# Mutational analysis of a minibinder against a DUF4367 domain

The binder covered a patch of strands and neighbouring loops on a DUF4367 domain-containing protein from Oscillatoriaceae. This surface combined glycine-rich loops with aromatic, aliphatic and charged side chains.

Target sequence: MLVASCTFLSTSYFVINSQTNRLLAQIVPTNQVISQIKGKTQVPIFLPSKLPFGESQKVYFNSEITDKGYIVSFNYTPDCQGTPCYIGSIQAERGSEFVKPERGITKAFKNVTLAGGNKGVFHNGCGAYCTATLEWKYQGVLYRIALKNGLEKDAIAIANSAIQSGRR

Starting binder, 75 residues: MLKIEKLKDKAIVNLKGKEFVVRDKEELKEVAKKLAELGMSLSEFRKFEKEFGVNLEIFKINGKVLVEIGYLYEN

Backbone model:
Amino acid sequence: MLVASCTFLSTSYFVINSQTNRLLAQIVPTNQVISQIKGKTQVPIFLPSKLPFGESQKVYFNSEITDKGYIVSFNYTPDCQGTPCYIGSIQAERGSEFVKPERGITKAFKNVTLAGGNKGVFHNGCGAYCTATLEWKYQGVLYRIALKNGLEKDAIAIANSAIQSGRR
Amino acid sequence: MLKIEKLKDKAIVNLKGKEFVVRDKEELKEVAKKLAELGMSLSEFRKFEKEFGVNLEIFKINGKVLVEIGYLYEN
């Protein structure tokens, strides 16, 4: 009787503690990702140090240099060649503007406040799936978090992690 | 690099030396499938989506490419 009670209480305790503390637990392998883009782009590099995904979920990172900056994707597989494995991305685009409302989109864009008082613009656009999008600017460069079927809170957490980690 | 030229009644899309013409929504889906078969980088995929106001599901199942397309800004 007492042993069973202790086991039950321990299980409940783990569940409660896990939920309250671990939404930003996935550590980004920042040095590996930085080595793929630093020195190859002229835009300031901002990358999150952590993601709001559980540590038990392995996340893979892929980088690409673009004509306007860079894009880093987060994926469930190391060689993601479609969209079911795609989680999201952070992209930098020199000279780009905030996404604008278009006819046929009924939800307003939200202004949000990011770390350091930075203005963020949030939008959730739906087509074949929904994409939670959060944008901010730094020195004429647009930075964009995109999360496939993601939450506003998670996009904000990623953006804040990137800002608070500082320019790389 | 993916190139897109929008004209009054069509768009011309070029990737890896192959040229496609998009005149309507049916052709847009067929061209999206062909581009996915050729292999788009993430940045090319995003450029396509932005230019046409869509998002794409791209499935690779048993060597076959399937595309689902959704329109973000329908007029």
């Amino acid at each position: 009787m007492l042993v069973a009670s202790c086991t039950f209480l321990s299980t409940s305790y783990f569940v409660i503690n896990s939920q309250t503390n671990r939404l930003l637990a996935q550590i980004v392998p920042t040095n590996q990702v930085i080595s793929q883009i630093k020195g190859k782009t002229q835009v300031p590099i901002f990358l999150p140090s952590k993601l709001p995904f559980g540590e038990s979920q392995k996340v893979y990172f892929n980088s690409e240099i673009t004509d306007k900056g860079y894009i880093v994707s987060f994926n469930y597989t190391p060689d993601c060649q479609g969209t079911p494995c795609y989680i999201g991305s952070i992209q930098a685009e020199r000279g780009s503007e905030f996404v604008k409302p278009e006819r046929g989109i009924t939800k307003a864009f939200k202004n949000v406040t990011l770390a350091g008082g930075n203005k963020g613009v949030f939008h959730n656009g739906c087509g074949a799936y929904c994409t939670a999008t959060l944008e901010w600017k730094y020195q004429g460069v647009l930075y964009r978090i995109a999360l496939k079927n993601g939450l506003e809170k998670d996009a904000i957490a990623i953006a804040n992690s990137a800002i608070q980690s500082g320019r790389r | 690099m993916l190139k897109i030229e929008k004209l009054k009644d069509k768009a011309i899309v070029n990737l890896k030396g192959k040229e496609f013409v998009v005149r309507d929504k049916e052709e847009l889906k067929e061209v999206a499938k062909k581009l996915a078969e050729l292999g788009m980088s993430l940045s090319e995929f995003r450029k396509f989506e932005k230019e046409f106001g869509v998002n794409l599901e791209i499935f690779k199942i048993n060597g076959k490419v399937l595309v689902e397309i959704g329109y973000l800004y329908e007029n």

In the starting model, the binder's second helix lay against target Glu64, Ile71 and Tyr86. Its fourth strand ran past target residues 81–84 and 127–129, and its C-terminal loop reached target Ile105, Gly125 and Cys126.

Nothing was measured in the laboratory: all structures were predicted, and each effect was judged from the computed interface. Every round mutated the working design, the best binder up to that point, and was compared with it.

## Round 1: I12V, R46A and L72R

Binder Ile12, in the second strand, had no steady target contact. Arg46, in the second helix, packed against and hydrogen-bonded to target Tyr86, while Leu72, in the C-terminal loop, rested on target Gly125 and Cys126.

The variant greatly reduced predicted binding and was dropped. The model could not place it reliably, and the loss could not be assigned to any one mutation.

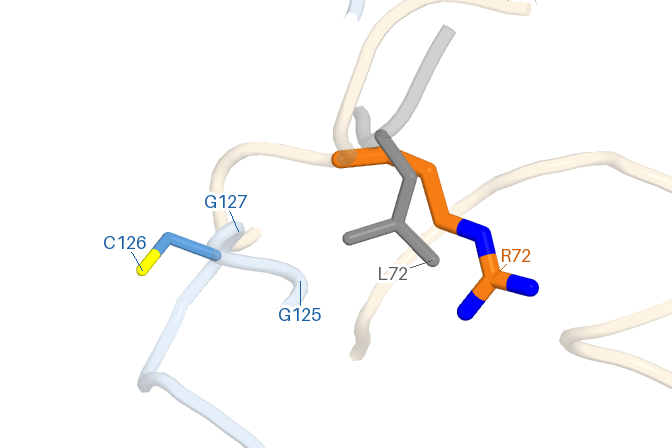
L72R overlaid on the earlier pose near target Gly125, Cys126 and Gly127, with the old side chain gray, the new one orange and target residues blue. The close-ups each come from a single predicted structure, whose polar contacts are dashed; only those that persist from model to model count as bonds in the text.

## Round 2: L72E

This mutation alone replaced the leucine covering target Gly125 and Cys126 with glutamate.

According to the model, it probably impaired recognition severely, and leucine was kept. No dependable binding arrangement emerged. A carboxylate is costly to remove from water, and this largely nonpolar patch presumably offered little compensation.

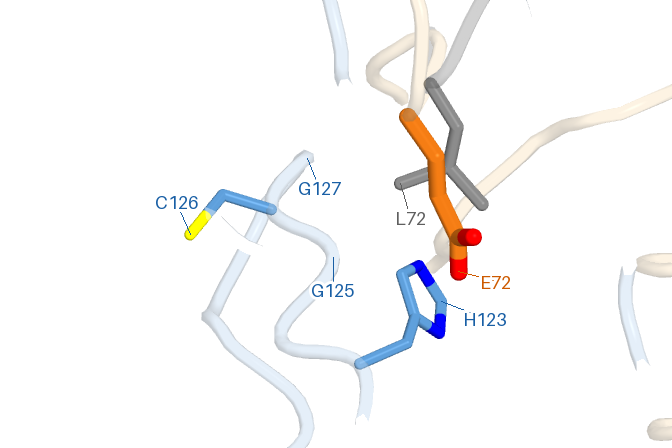
L72E beside target His123, Gly125, Cys126 and Gly127.

## Round 3: R46Y

Tyrosine replaced binder Arg46, the helix residue that hydrogen-bonded to target Tyr86.

The mutation was flagged as a possible affinity loss and set aside. Its placement on the target was uncertain, although a large, rigid ring may have fitted poorly where a flexible arginine had lain.

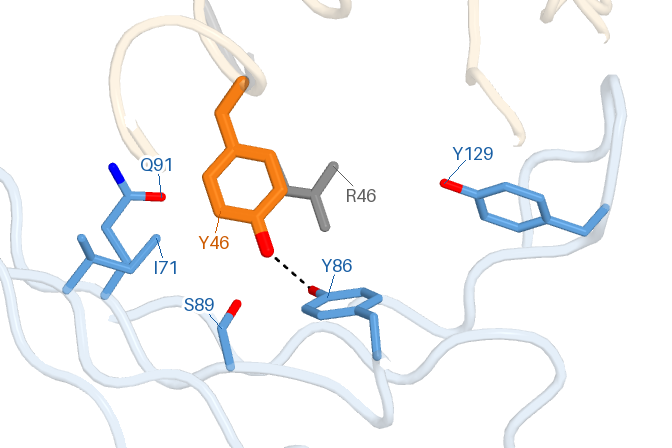
R46Y among target Ile71, Tyr86, Ser89, Gln91 and Tyr129.

## Round 4: E49L, E57L and Y73R

Binder Glu49, in the second helix, only grazed target Tyr129. Glu57, in the fourth strand, packed on that tyrosine, hydrogen-bonded to target Thr83 and formed a salt bridge with target Lys148. Tyr73, in the C-terminal loop, lay on target Ile105.

Together the mutations sharply lowered predicted binding, and none was retained. No credible complex formed. Leucine could not reproduce the polar bonds of Glu57, but the other changes may also have contributed.

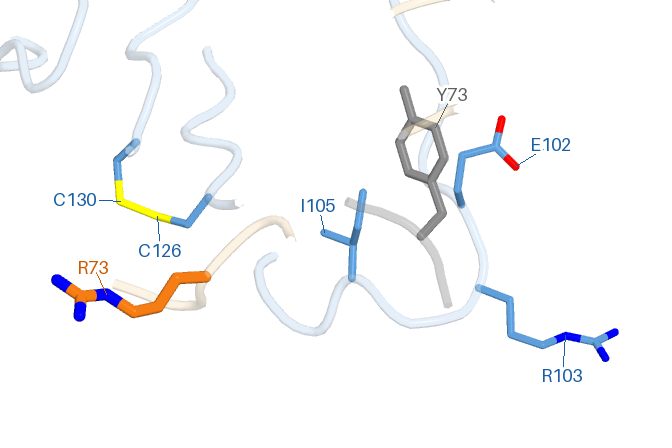
Y73R overlaid on the earlier pose near target Glu102, Arg103, Ile105 and Cys126.

## Round 5: E57V

Valine alone replaced the binder glutamate linking target Thr83, Tyr129 and Lys148.

The model indicated that recognition was probably much weaker, so Glu57 stayed. The variant found no reliable position. Although valine suits a strand, it is short and nonpolar, and probably could not satisfy the target's threonine and lysine.

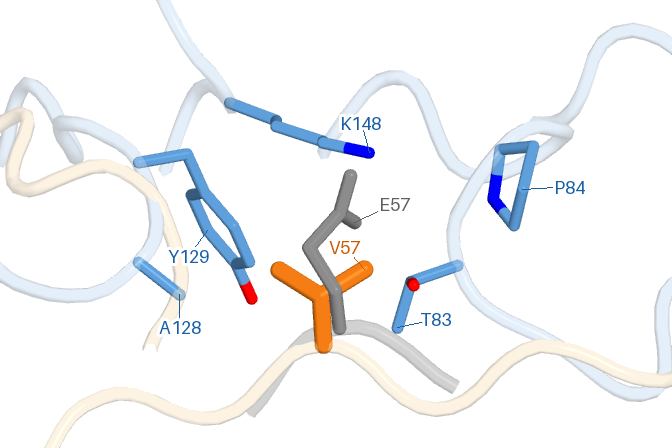
E57V overlaid on the earlier pose near target Thr83, Tyr129 and Lys148.

## Round 6: N55V

Binder Asn55, in the fourth strand, packed against target residues 127–129 and hydrogen-bonded to the backbone of Ala128 and Tyr129.

N55V registered as a possible affinity gain and entered the working design. Val55 packed on target Gly127 and Tyr129 and formed a backbone-to-backbone hydrogen bond with Ala128, while binder Leu56 lost its backbone bond to Tyr129. A β-branched residue may have favored the extended conformation needed to pair with this loop.

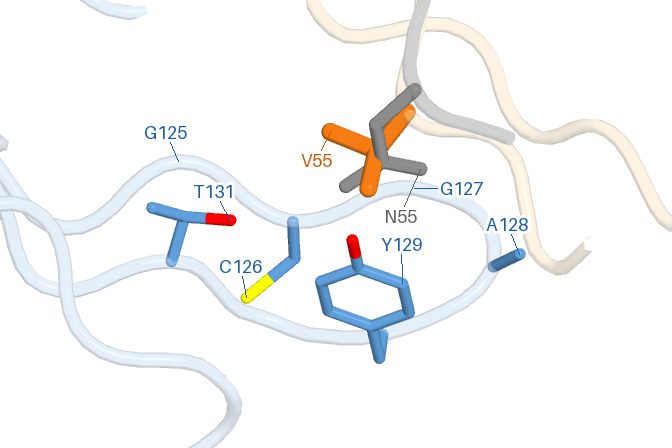
N55V against target Gly127, Ala128 and Tyr129.

## Round 7: E74T

Binder Glu74, in the C-terminal loop, had no consistent contact with the target.

Threonine substantially reduced predicted binding and was not adopted. It packed on target Ala108 and His123, but the binder shifted. Binder Leu42 left target Ser73, and binder Lys50 moved away from the like-charged target Arg144. These changes did not readily explain so large a loss.

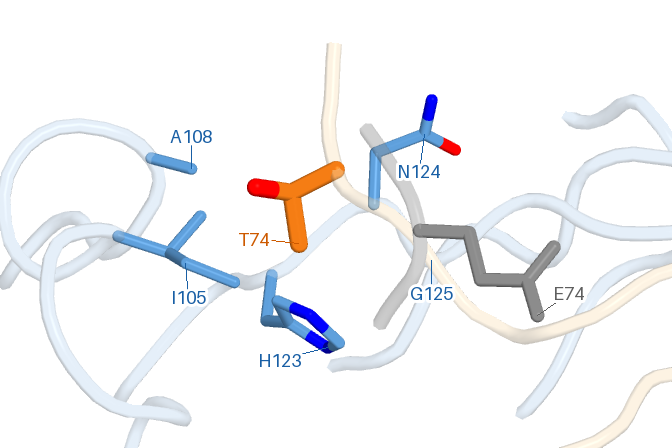
E74T near target Ile105, Ala108 and His123, with the earlier binder overlaid on the new pose.

## Round 8: E57K

This mutation reversed the charge of binder Glu57, the salt-bridge partner of target Lys148.

In the model it probably impaired recognition, and it was discarded. Lys57 packed on target Thr83, Ala128 and Tyr129 without either of glutamate's polar bonds, and binder Phe45 lost contact with Thr83. Those missing bonds probably mattered, while packing by the long side chain may have limited the damage.

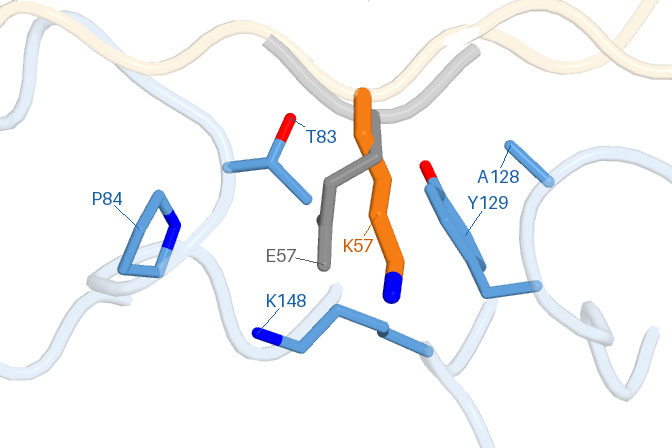
E57K near target Thr83, Ala128, Tyr129 and Lys148.

## Round 9: R46H, V55I and E68K

Binder Arg46 was bonded to target Tyr86, and Val55 lay along target residues 127–129. Glu68, in the fifth strand, only brushed target Ala128.

The combination was flagged as a possible large affinity gain, and all three mutations were carried forward. Ile55 kept the backbone bond to Ala128 and extended its packing to target Cys126. His46 made glancing contact with target Ile71, Tyr86, Ser89 and Gln91, and Lys68 remained peripheral. The added packing may have helped, but no mutation was tested alone. The arginine's hydrogen bond was evidently dispensable in this setting.

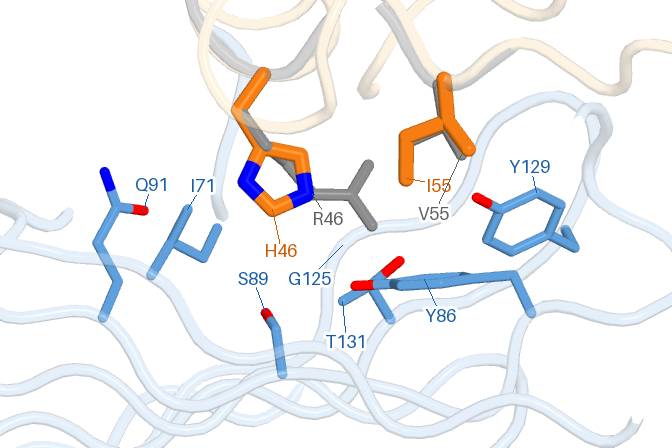
V55I and R46H with target Ile71, Tyr86, Ser89, Gln91, Tyr129 and Thr131.

## Round 10: L42F, E57F and L72R

Binder Leu42, in the second helix, packed on target Ile71, Ser73 and Tyr86. Glu57 still bridged target Thr83 and Lys148, and Leu72 covered target Gly125 and Cys126.

Predicted binding fell steeply, leaving the working design unchanged. The variant could not be positioned with confidence. It altered two sites already sensitive to single mutations, so it revealed little about phenylalanine at position 42.

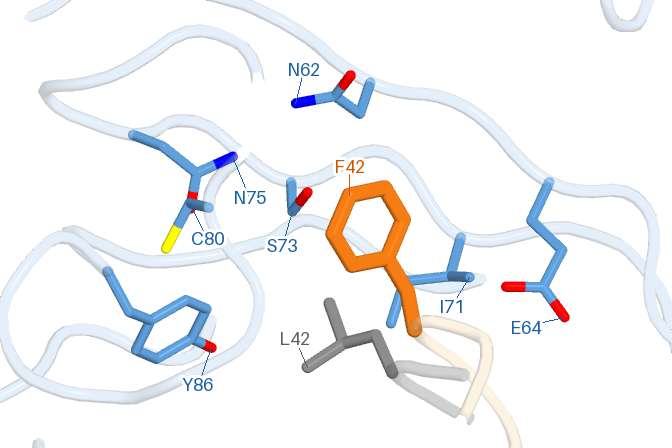
L42F near target Glu64, Ile71, Ser73 and Tyr86.

## Round 11: F45T, E57V and L72A

Binder Phe45, in the second helix, packed on target Thr83, the residue to which Glu57 was hydrogen-bonded. Leu72 lay on target Gly125 and Cys126.

By the model's estimate, recognition was probably far poorer, and the mutations were dropped. Thr45 had no steady contact, Val57 packed on target Thr83, Ala128 and Tyr129 without polar bonds, and Ala72 scarcely reached target Cys126 and Gly127. Binder Ile55 lost its backbone bond to Ala128, although Tyr73 gained contact with target His123. Shrinking three side chains together probably loosened the interface.

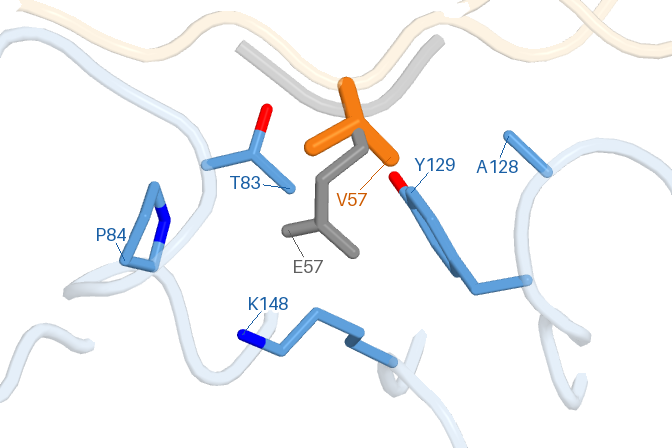
E57V beside target Thr83, Ala128, Tyr129 and Lys148.

## Round 12: S41T and K60Y

Binder Ser41, just before the second helix, hydrogen-bonded to target Glu64. Lys60, in the fourth strand, made only marginal contact with target Gln81.

The pair was marked as a possible affinity gain and joined the working design. Thr41 kept the hydrogen bond and also packed on Glu64, while Tyr60 lay on target Gln81 and Gly82. The added methyl group, the flat ring over an exposed glycine, or both could have been responsible.

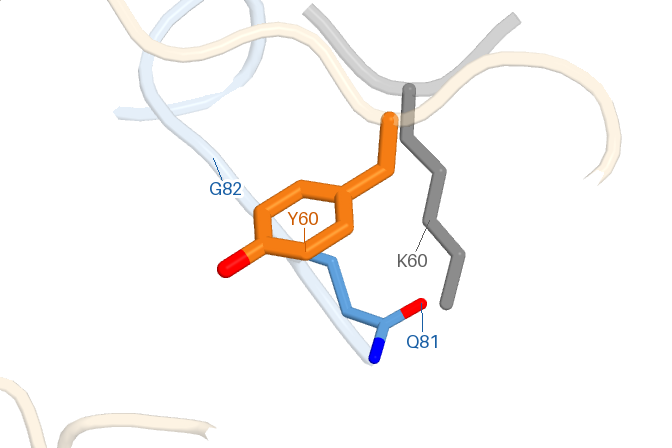
K60Y against target Gln81 and Gly82.

## Round 13: Y73W

Tryptophan replaced binder Tyr73, which had packed on target Ile105.

The mutation improved predicted binding and was retained. Trp73 itself only skimmed target Gly104 and Ile105. However, binder Leu72 now packed on Ile105, and binder Asn75 gained a backbone hydrogen bond to target Lys107. The benefit may therefore have been indirect, arising from a reseated C-terminal loop.

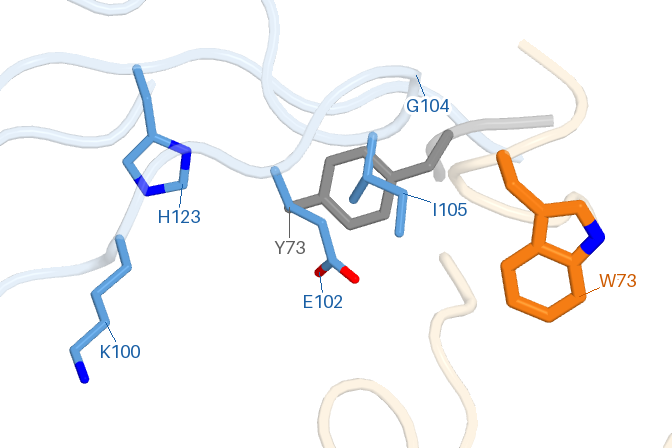
Y73W near target Glu102, Gly104, Ile105 and His123.

## Round 14: L42K, E49D and E57Y

Binder Leu42 packed on target Ile71 and Tyr86, with its backbone bonded to target Glu64. Glu49 grazed target Tyr129, and Glu57 held its bonds to target Thr83 and Lys148.

The model suggested that recognition was probably badly impaired, and the variant was rejected. No trustworthy complex was obtained. A charge against nonpolar side chains and the removal of Glu57 were both plausible causes.

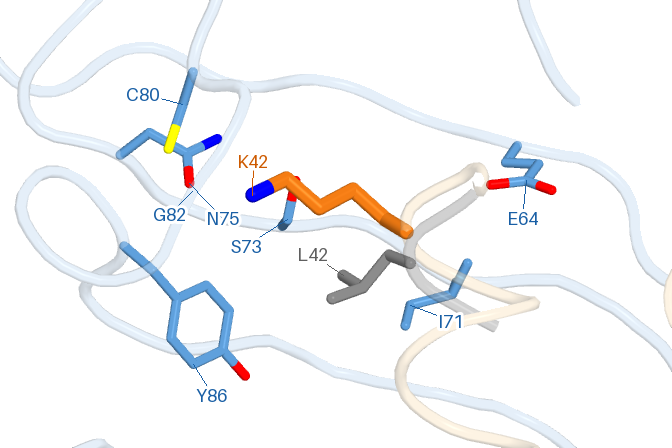
L42K near target Glu64, Ile71, Ser73 and Tyr86.

## Round 15: L72K

Lysine replaced binder Leu72, which by now packed on target Ile105, Gly125 and Cys126.

This was flagged as a possible large affinity loss, and leucine remained. Lys72 made only slight contact with target His123 and Cys126. Binder Asn75 lost its contacts with target Lys107 and Cys126, while Trp73 gained packing and a hydrogen bond with target Glu102. Since both charges had fared poorly here, nonpolar packing probably anchored the loop.

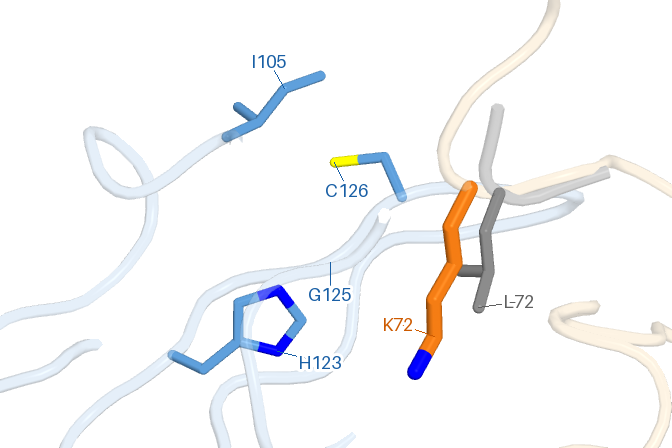
L72K beside target Ile105, His123, Gly125 and Cys126.

## Round 16: E57G

Glycine removed the binder side chain that bonded to target Thr83 and Lys148 and packed on Ala128 and Tyr129.

Predicted binding dropped markedly, and glutamate was kept. Gly57 hardly contacted the target. Binder Leu42, Leu72 and Asn75 also lost their links to target Glu64, Ile105 and Lys107, respectively. This suggested that Glu57 helped to seat the whole binder, although glycine may also have loosened the strand.

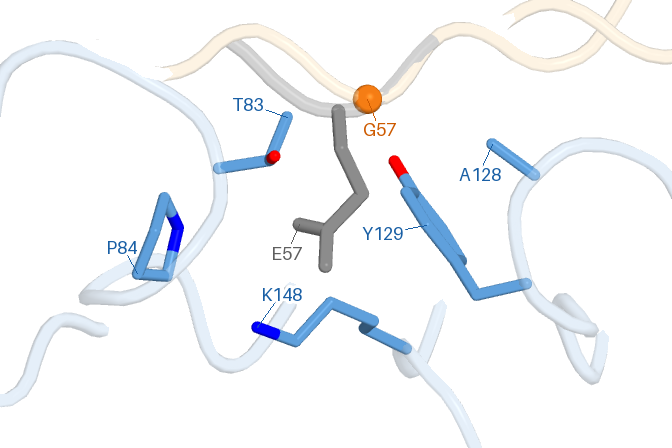
E57G near target Thr83, Ala128, Tyr129 and Lys148.

## Round 17: L42I, S43L and E49D

In the binder's second helix, Leu42 packed on target Ile71 and Tyr86, Ser43 bonded to target Glu64 through both backbone and side chain, and Glu49 brushed target Tyr129.

The modelled variant probably recognized the target much less well and was set aside. Its placement was unresolved. Loss of the serine hydroxyl or the altered shape at position 42 might have contributed, but the effects were not separable.

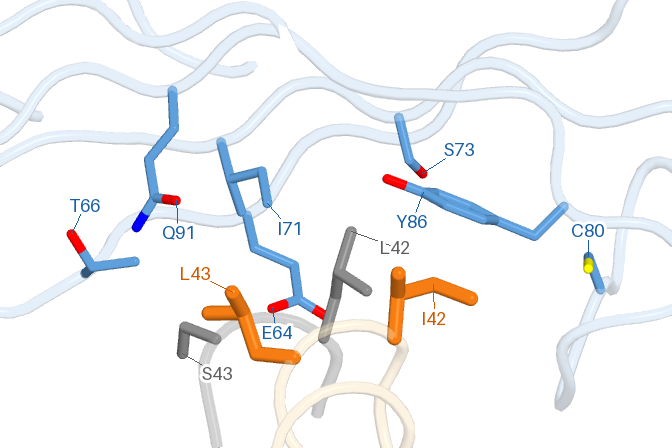
L42I and S43L near target Glu64, Thr66, Ile71 and Tyr86.

## Round 18: S43Y, G70L and W73T

Binder Ser43 hydrogen-bonded to target Glu64. Gly70, in the fifth strand, lightly touched target Gly127 and Ala128, and Trp73 skimmed target Gly104 and Ile105.

The set was marked as a possible large affinity loss and was not adopted. No reliable arrangement was found. Added bulk at positions 43 and 70 may have crowded the interface, and removing tryptophan may have unsettled the loop.

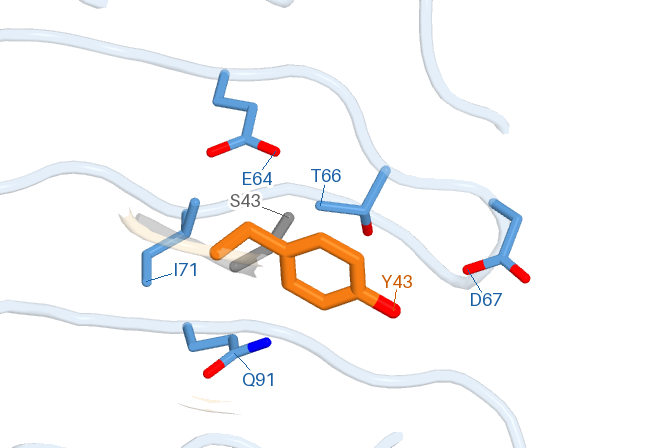
S43Y overlaid on the earlier pose near target Glu64, Thr66, Asp67 and Ile71.

## The final design

The best design overall came from round 13 and carried S41T, R46H, N55I, K60Y, E68K and Y73W. Its interface was modelled with confidence, and its predicted binding was far better than that of the starting binder.

Final binder: MLKIEKLKDKAIVNLKGKEFVVRDKEELKEVAKKLAELGMTLSEFHKFEKEFGVILEIFYINGKVLVKIGYLWEN

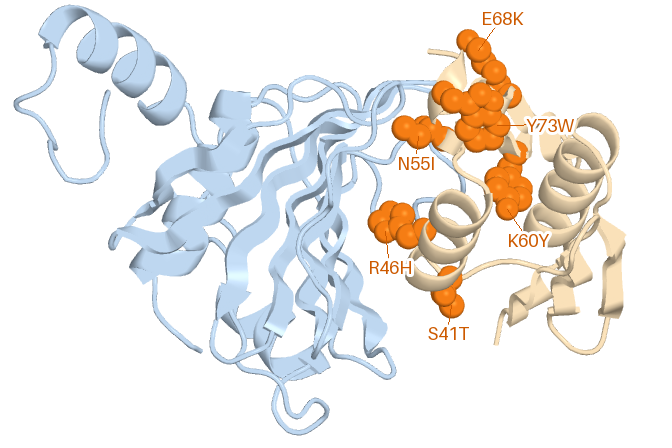
The final complex, with the target pale blue, the binder pale orange and side chains that differ from the start as orange spheres.

## What the predictions favored at this surface

The clearest preferences were for binder Glu57 and Leu72. The glutamate joined target Thr83 and Lys148 while packing on Ala128 and Tyr129, and the leucine covered target Ile105, Gly125 and Cys126. Every variant that replaced either had weaker predicted binding.

The predictions also favored a β-branched, nonpolar residue at binder position 55, paired through its backbone with target Ala128, and tryptophan at position 73. Backbone bonding from binder Ile58 to target Thr83, with Phe45 and Phe59 packed on Thr83 and Pro84, was present in both the first and final models.

Evidence elsewhere came from combined mutations and was less certain. It supported small hydroxyl-bearing residues at binder positions 41 and 43 facing target Glu64, Leu42 against target Ile71 and Tyr86, and Tyr60 over target Gln81 and Gly82. His46 and Lys68 were compatible with strong predicted binding.

The predictions argued against a charge at binder position 72, a short or positive residue at 57, tyrosine at 46 and threonine at 74, even though that threonine added contacts of its own.